Substitutions in a minibinder against a HigA2-like protein

The starting design was a 66-residue minibinder that set its helix and strands against the target, a HigA2-like helix-turn-helix domain-containing protein from Cyanophyceae. All structures and binding effects described here were computed, and only experiments could confirm them.

Target: MNQDINFCPGSGNIFEDLGFENADEMLAKAELTRQINLIIQQRQLTDEEISQLLSIEPSQVIELEKGKLLRFSTDDLIRFLKALGKDVEIVVKNTSSISGKLTVTDTESNVMVS

Starting design: SNKYVIIKIKIIKKKGLVEVIILYEGRTIRVIAKSAASEKFLEALVKLYFKFNGKKRTLVKIIEEN

A model of the two together, with the target as the first chain:
């Protein structure tokens, strides 16, 4: 029976669901990091190639692959995407909410994160 | 069969520690930390996010226990 399922759809932001203070920023950084790691995997880049392409230390490559969000700024992650051959467009819109939201979308694949 | 991926997150707060149990497709990920905001817990969440974002719809349940 459908009512036996003890789940609800999440809010769309698991960091918000768990009460993180900077949930929008964390979700945005998670998406940027996901796209970076996807490119790394699709191109089969070695850790050394990543270190050279992104101008980061080998230890930072490991942190990036592990998704350690606190080790990189949003500016770092945008710079990495540009180094990996992506154009990054920042679009500022009016909000209908109490406060604005930060979102990152992936126009080349199939899923937007908001 | 592939319409949803069910993710259960159980948070147990006891004696100044937080145990987070993530149940995903029959697998269990346990993280014990001083807080839910610990880097180890965040790392686990990001790996989970990598796994399902853009591919599957998710149903999430968050349970807090003392």
């Amino acid at each position: 029976m459908n009512q036996d399922i003890n789940f609800c759809p999440g809010s769309g932001n698991i960091f918000e669901d768990l009460g993180f203070e900077n949930a929008d920023e964390m979700l945005a950084k998670a998406e940027l990091t996901r796209q970076i790691n996807l490119i790394i995997q699709q191109r089969q880049l070695t850790d050394e190639e990543i270190s050279q392409l992104l101008s980061i230390e080998p230890s930072q490559v490991i942190e990036l692959e592990k998704g350690k969000l606190l080790r990189f700024s949003t500016d770092d992650l945008i710079r990495f995407l540009k180094a990996l051959g992506k154009d990054v467009e920042i679009v500022v819109k009016n909000t209908s909410s109490i406060s604005g939201k930060l979102t990152v979308t992936d126009t080349e694949s199939n899923v937007m994160v908001s | 069969s592939n319409k949803y991926v069910i993710i259960k997150i159980k948070i147990i707060k006891k004696k100044g520690l937080v145990e987070v149990i993530i149940l995903y497709e029959g697998r269990t990920i346990r993280v014990i930390a001083k807080s839910a905001a610990s880097e180890k817990f965040l790392e686990a969440l990001v790996k989970l996010y990598f796994k399902f974002n853009g591919k599957k719809r998710t149903l999430v349940k968050i349970i807090e226990e003392n």

On the binder's helix, Phe41, Leu42 and Leu45 covered a hydrophobic patch around target Phe15, Leu18 and Phe20, while Tyr49 and Phe50 lay against the target helix carrying Glu31 and Arg34. The binder's fourth strand ran beside a target loop, with a backbone hydrogen bond from Val60 to target Cys8. Each mutant was compared with its parent, the best design up to that point.

Phe41Val, in the helix, improved predicted binding. Phenylalanine had rested on target Leu18 and Phe20, whereas valine only grazed Leu18. Binder Ala37 now reached target Phe20 and binder Phe50 reached target Gly67, so the smaller side chain may have let the helix settle more closely. This mutant became the parent.

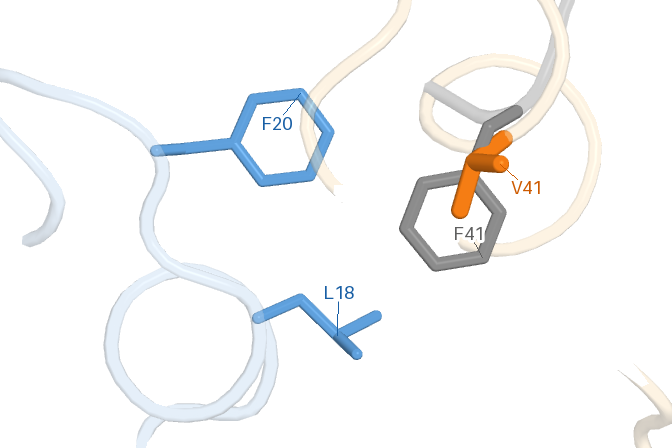
Phe41Val beside target Leu18 and Phe20, with the old side chain gray, the new one orange and target residues blue. Each close-up shows one of several predicted models, with close polar atoms joined by dashes; a bond that most other predictions lack is treated as absent in the text.

With Lys56Ile, in the fourth strand, computed binding went up sharply. Lysine had made no lasting contact, while isoleucine met target Ile14, and binder Ile7 and Val41 settled onto target Leu18. A branched hydrophobic residue plausibly suited both the strand and this nonpolar surface. The substitution was kept.

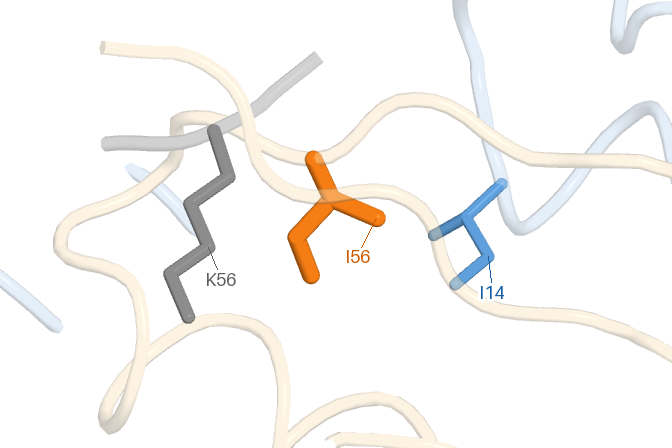
Lys56Ile near target Ile14, with the old binder laid onto the new pose.

The helix mutant Tyr49Arg ranked far lower and was dropped. Tyrosine had spanned target Leu27, Ala30, Glu31 and Arg34, with a hydrogen bond to Glu31. Arginine still touched Ala30 and formed a salt bridge with Glu31, but it brought a positive charge close to Arg34. Repulsion and lost ring packing probably outweighed the new ion pair.

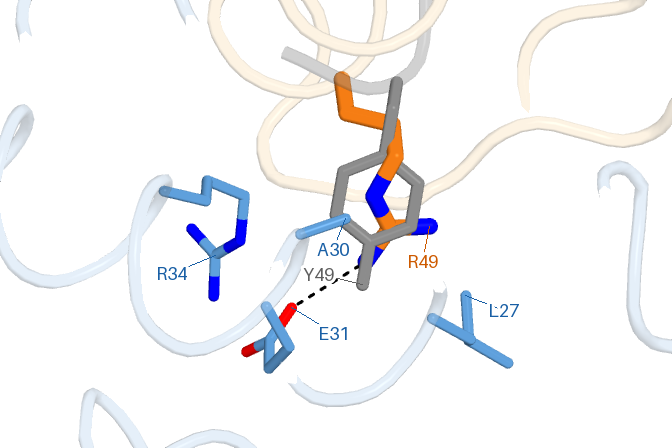
Tyr49Arg among target Leu27, Ala30, Glu31 and Arg34.

Ile9Val, in the first strand, was predicted to be harmless. Both side chains touched target Leu18, so the extra carbon seemed dispensable, despite some shifts in contacts elsewhere. The parent kept Ile9.

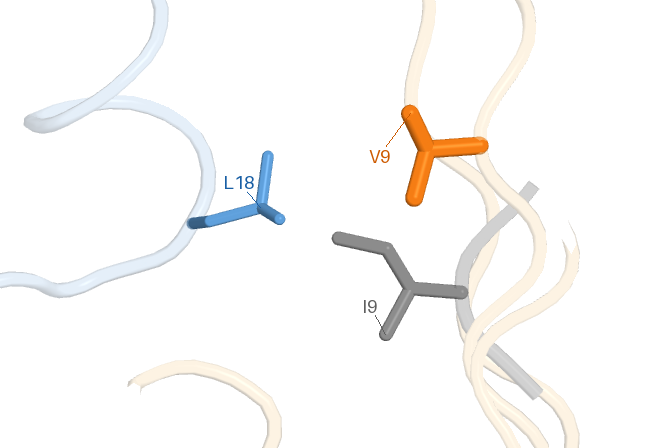
Ile9Val next to target Leu18, with the old binder superimposed on the new pose.

Predicted binding was essentially unchanged by Glu43Asp in the helix. The shorter acid preserved the parent's salt bridge to target Lys68, suggesting that either length could serve. The substitution was not taken forward.

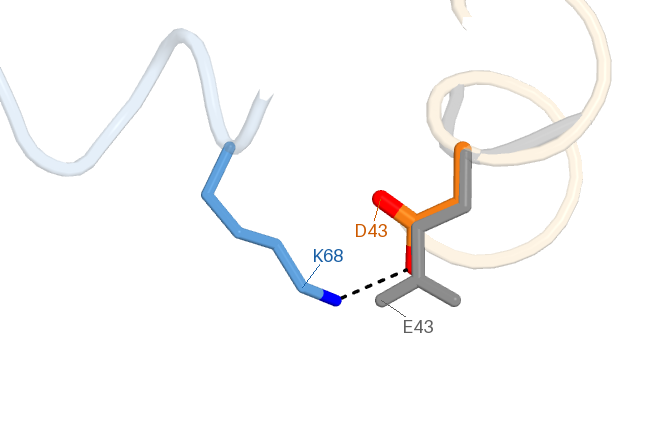
Glu43Asp beside target Lys68.

Ala37Ile, in the loop before the helix, reduced predicted binding. Alanine had sat against target Phe20, and isoleucine touched Gly19 as well. The added contact brought no benefit, perhaps because a branched side chain fitted poorly against this target loop. Ala37 stayed.

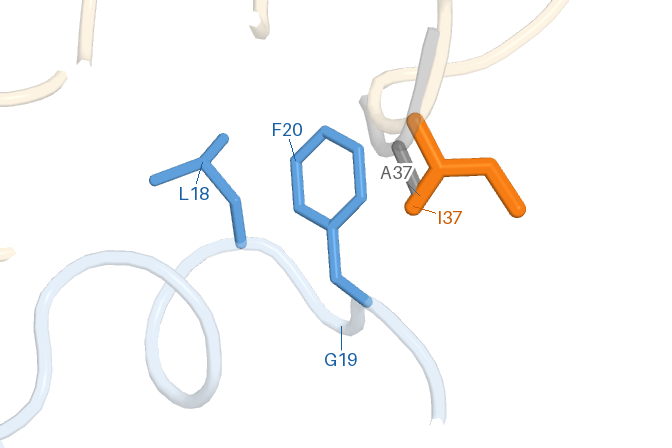
Ala37Ile with target Leu18, Gly19 and Phe20.

The loop mutant Lys55Ala ranked level with the parent and was set aside. Neither residue held a stable contact with the target, consistent with a side chain that contributed little to the interface.

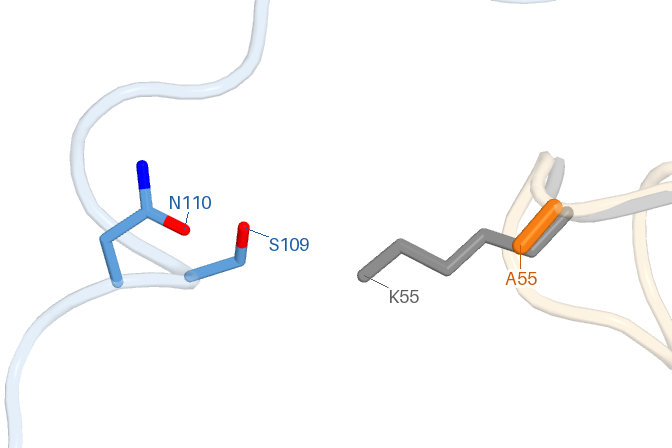
Lys55Ala with target Ser109 and Asn110.

Asn53Gly, in the loop after the helix, was predicted to be helpful. Both residues only brushed target Arg34, so local contacts did not explain the gain. Glycine allows unusual backbone angles and may have eased the turn. Elsewhere, binder Lys10 and Ile11 took over from Ile6 and Ile7 on target Phe7 and Leu18, and binder Ile56 lost its contact with target Ile14. This mutant became the new parent.

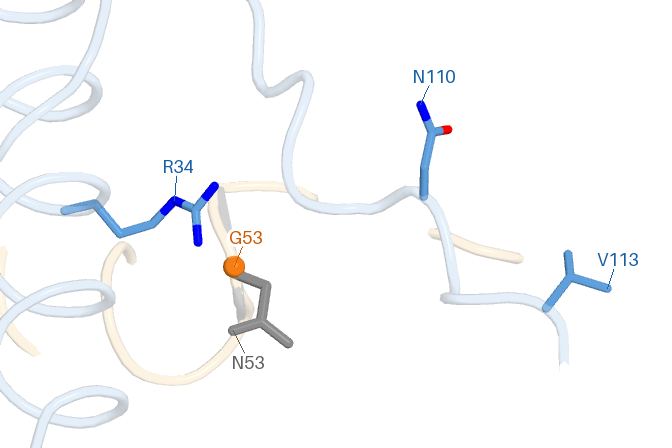
Asn53Gly with target Arg34, Asn110 and Val113.

Computed binding went down with Lys10Arg in the first strand. Lysine had lain against target Phe7, which arginine scarcely touched. Since the charge was conserved, poorer packing on the ring was a likely cause, along with binder Val41 slipping off target Phe20. Lys10 was retained.

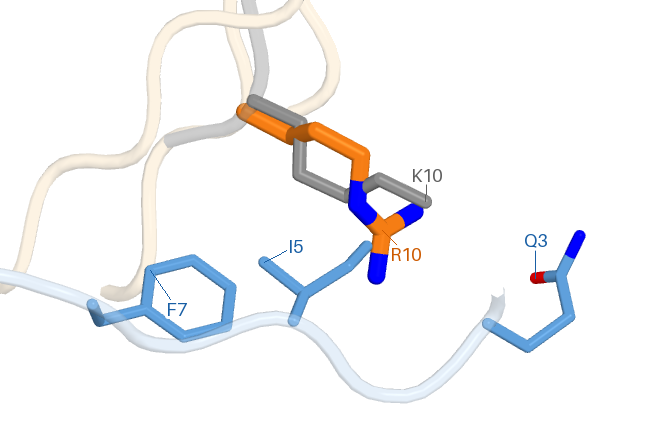
Lys10Arg near target Gln3, Ile5 and Phe7.

At the same position, Lys10Ile left predicted binding about where it was. Isoleucine maintained the contact with target Phe7, which suggested that lysine had contributed through its hydrocarbon stem more than its charge. The parent did not change.

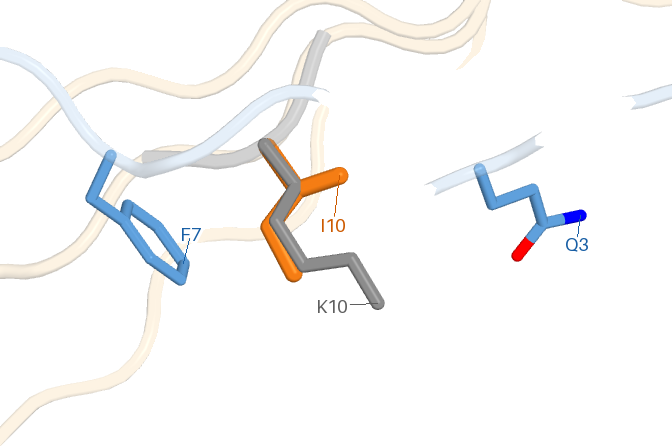
Lys10Ile near target Gln3 and Phe7.

Ala37Ser was predicted to be harmless. Serine rested on target Phe20 as alanine had, so a hydroxyl group appeared acceptable on a side chain this small. It was not adopted.

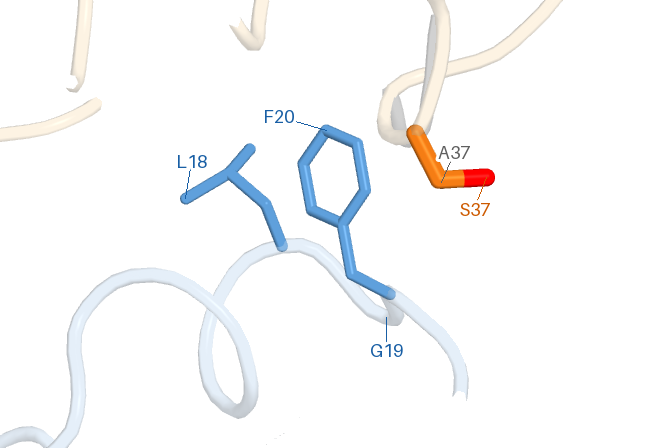
Ala37Ser with target Leu18, Gly19 and Phe20.

Leu45Val, in the helix, ranked about the same as the parent. Valine still reached target Ile14, Phe15 and Leu18, while other binder residues gained or lost contacts around the same patch. The interface seemed able to adjust to a smaller aliphatic residue, but Leu45 remained in the parent.

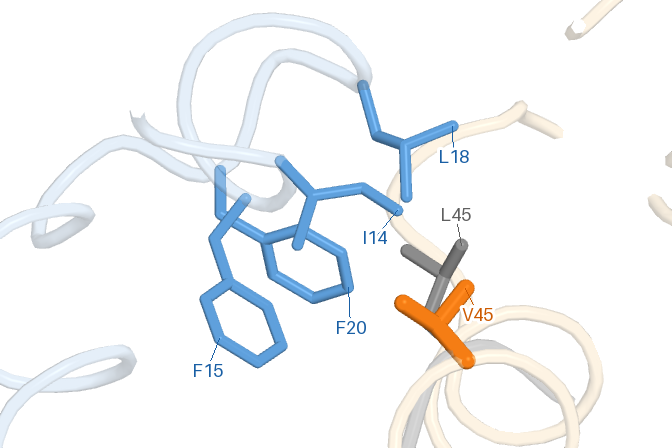
Leu45Val against target Ile14, Phe15, Leu18 and Phe20.

The loop substitution Gly54Tyr was predicted to be harmful. Glycine had only skimmed target Arg34, whereas tyrosine leaned on target Glu31 and hydrogen-bonded to the backbone of target Val104. These gains did not account for the result, and one possibility was that the loop needed glycine's flexibility. The mutant was discarded.

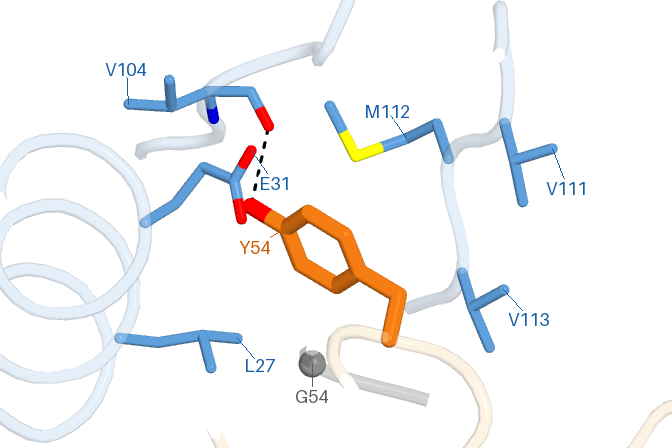
Gly54Tyr with target Leu27, Glu31, Val104 and Val111 to Val113.

Leu45Phe greatly reduced predicted binding and was also discarded. Of leucine's partners on the target, phenylalanine kept Ile14 but lost Phe15 and Leu18. Binder Ile9 and Ile11 came away from target Leu18 too. Given that valine had been tolerated, the ring was probably too bulky for this site.

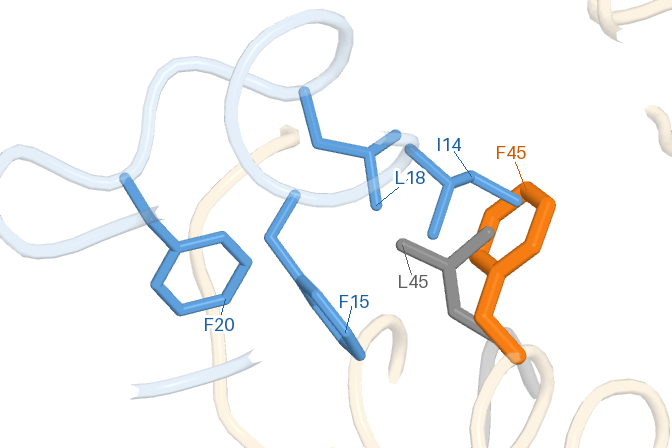
Leu45Phe with target Ile14, Phe15, Leu18 and Phe20.

Ala37Ile, repeated on the parent that now carried Gly53, again ranked lower and was not kept. Isoleucine once more added target Gly19 to the Phe20 contact, pointing to a local misfit that the change in the other loop had not relieved.

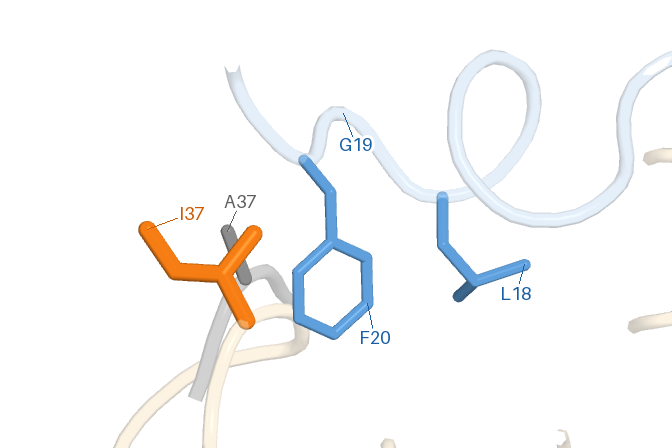
Ala37Ile in the Gly53 parent, with target Leu18, Gly19 and Phe20.

With Ala37Lys, computed binding went down steeply. Lysine also reached target Gly19 in addition to Phe20, but binder Lys10, Ile11 and Val41 lost their respective contacts with target Phe7, Leu18 and Phe20. A long, charged side chain at the rim of the hydrophobic patch may have disturbed how the binder sat. Alanine was retained.

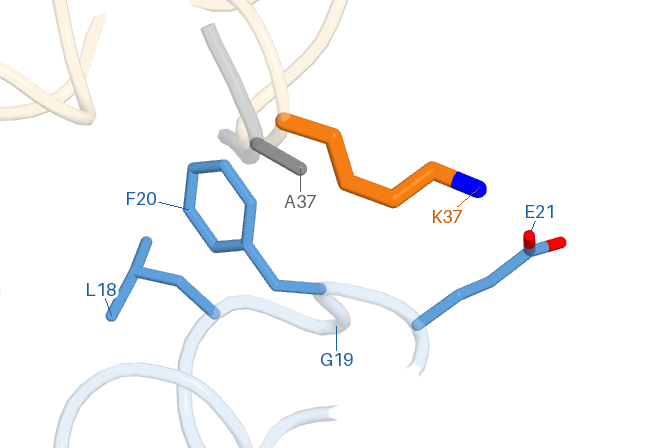
Ala37Lys with target Leu18, Gly19, Phe20 and Glu21.

The neighbouring substitution Ala36Trp was predicted to be very harmful. Alanine had lightly touched target Leu18 and Phe20, and tryptophan found no consistent partner. So small a loss of contact hardly explained the drop, although the large ring may have been difficult to accommodate in the loop. The parent kept Ala36.

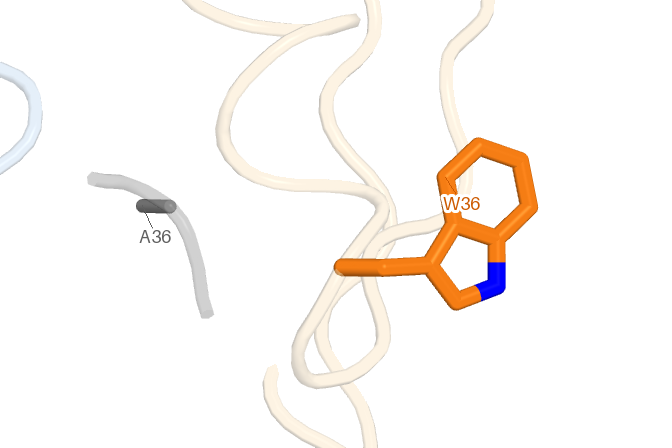
Ala36Trp with the old binder laid onto the new pose and no target residue near enough to draw.

Leu59His, in the fourth strand, left predicted binding much the same. Leucine had touched target Phe7, while histidine lay against target Cys8 and Pro9, apparently an even trade along the same loop. It was not carried forward.

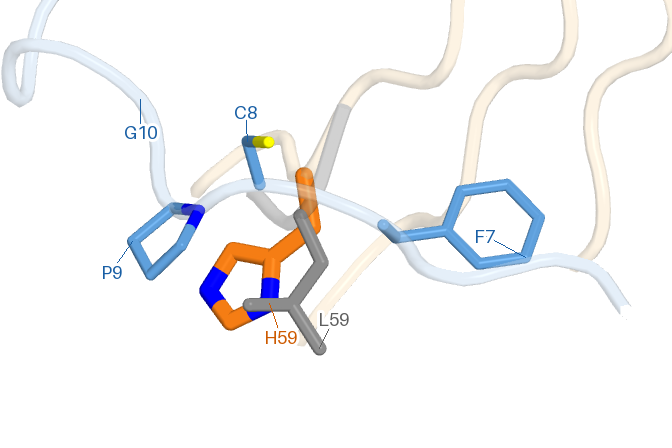
Leu59His beside target Phe7, Cys8, Pro9 and Gly10.

The best design combined Phe41Val, Asn53Gly and Lys56Ile. It ranked far higher than the start, and its interface was predicted with confidence.

Final design: SNKYVIIKIKIIKKKGLVEVIILYEGRTIRVIAKSAASEKVLEALVKLYFKFGGKIRTLVKIIEEN

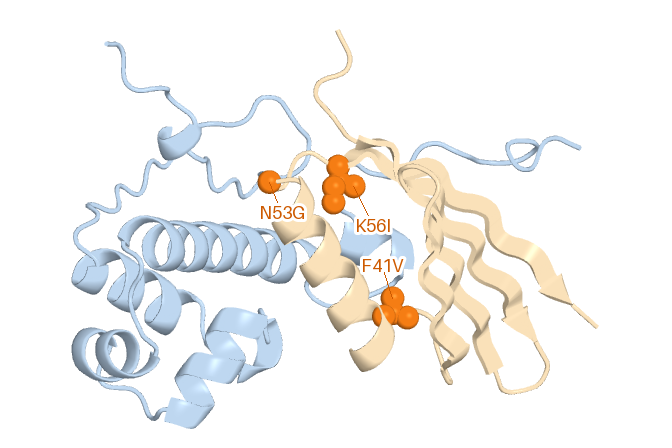
The final complex, with the target pale blue, the binder pale orange and the side chains that differ from the start as orange spheres.

Against this target, the predictions favored aliphatic side chains of moderate size over the patch formed by target Ile14, Phe15, Leu18 and Phe20. The binder supplied these through Val41, Leu42, Leu45 and Val46 on its helix and Ile9, Ile11 and Val20 on its strands, with valine serving equally well at 9 and 45. Binder Tyr49 and Phe50 added aromatic packing on the target helix, and Tyr49 hydrogen-bonded to target Glu31. Binder Thr58 and Val60 paired their backbone with target Gly10 and Cys8, while lysine or isoleucine at binder position 10 covered target Phe7.

Around that core, the predictions favored small residues at binder positions 36 and 37, glycine at 53 and 54, and isoleucine over lysine at 56, although its direct contact did not persist in the final model. They argued against phenylalanine at 41 or 45, arginine at 10 or 49, and large side chains at 36, 37 or 54, even where these touched more of the target.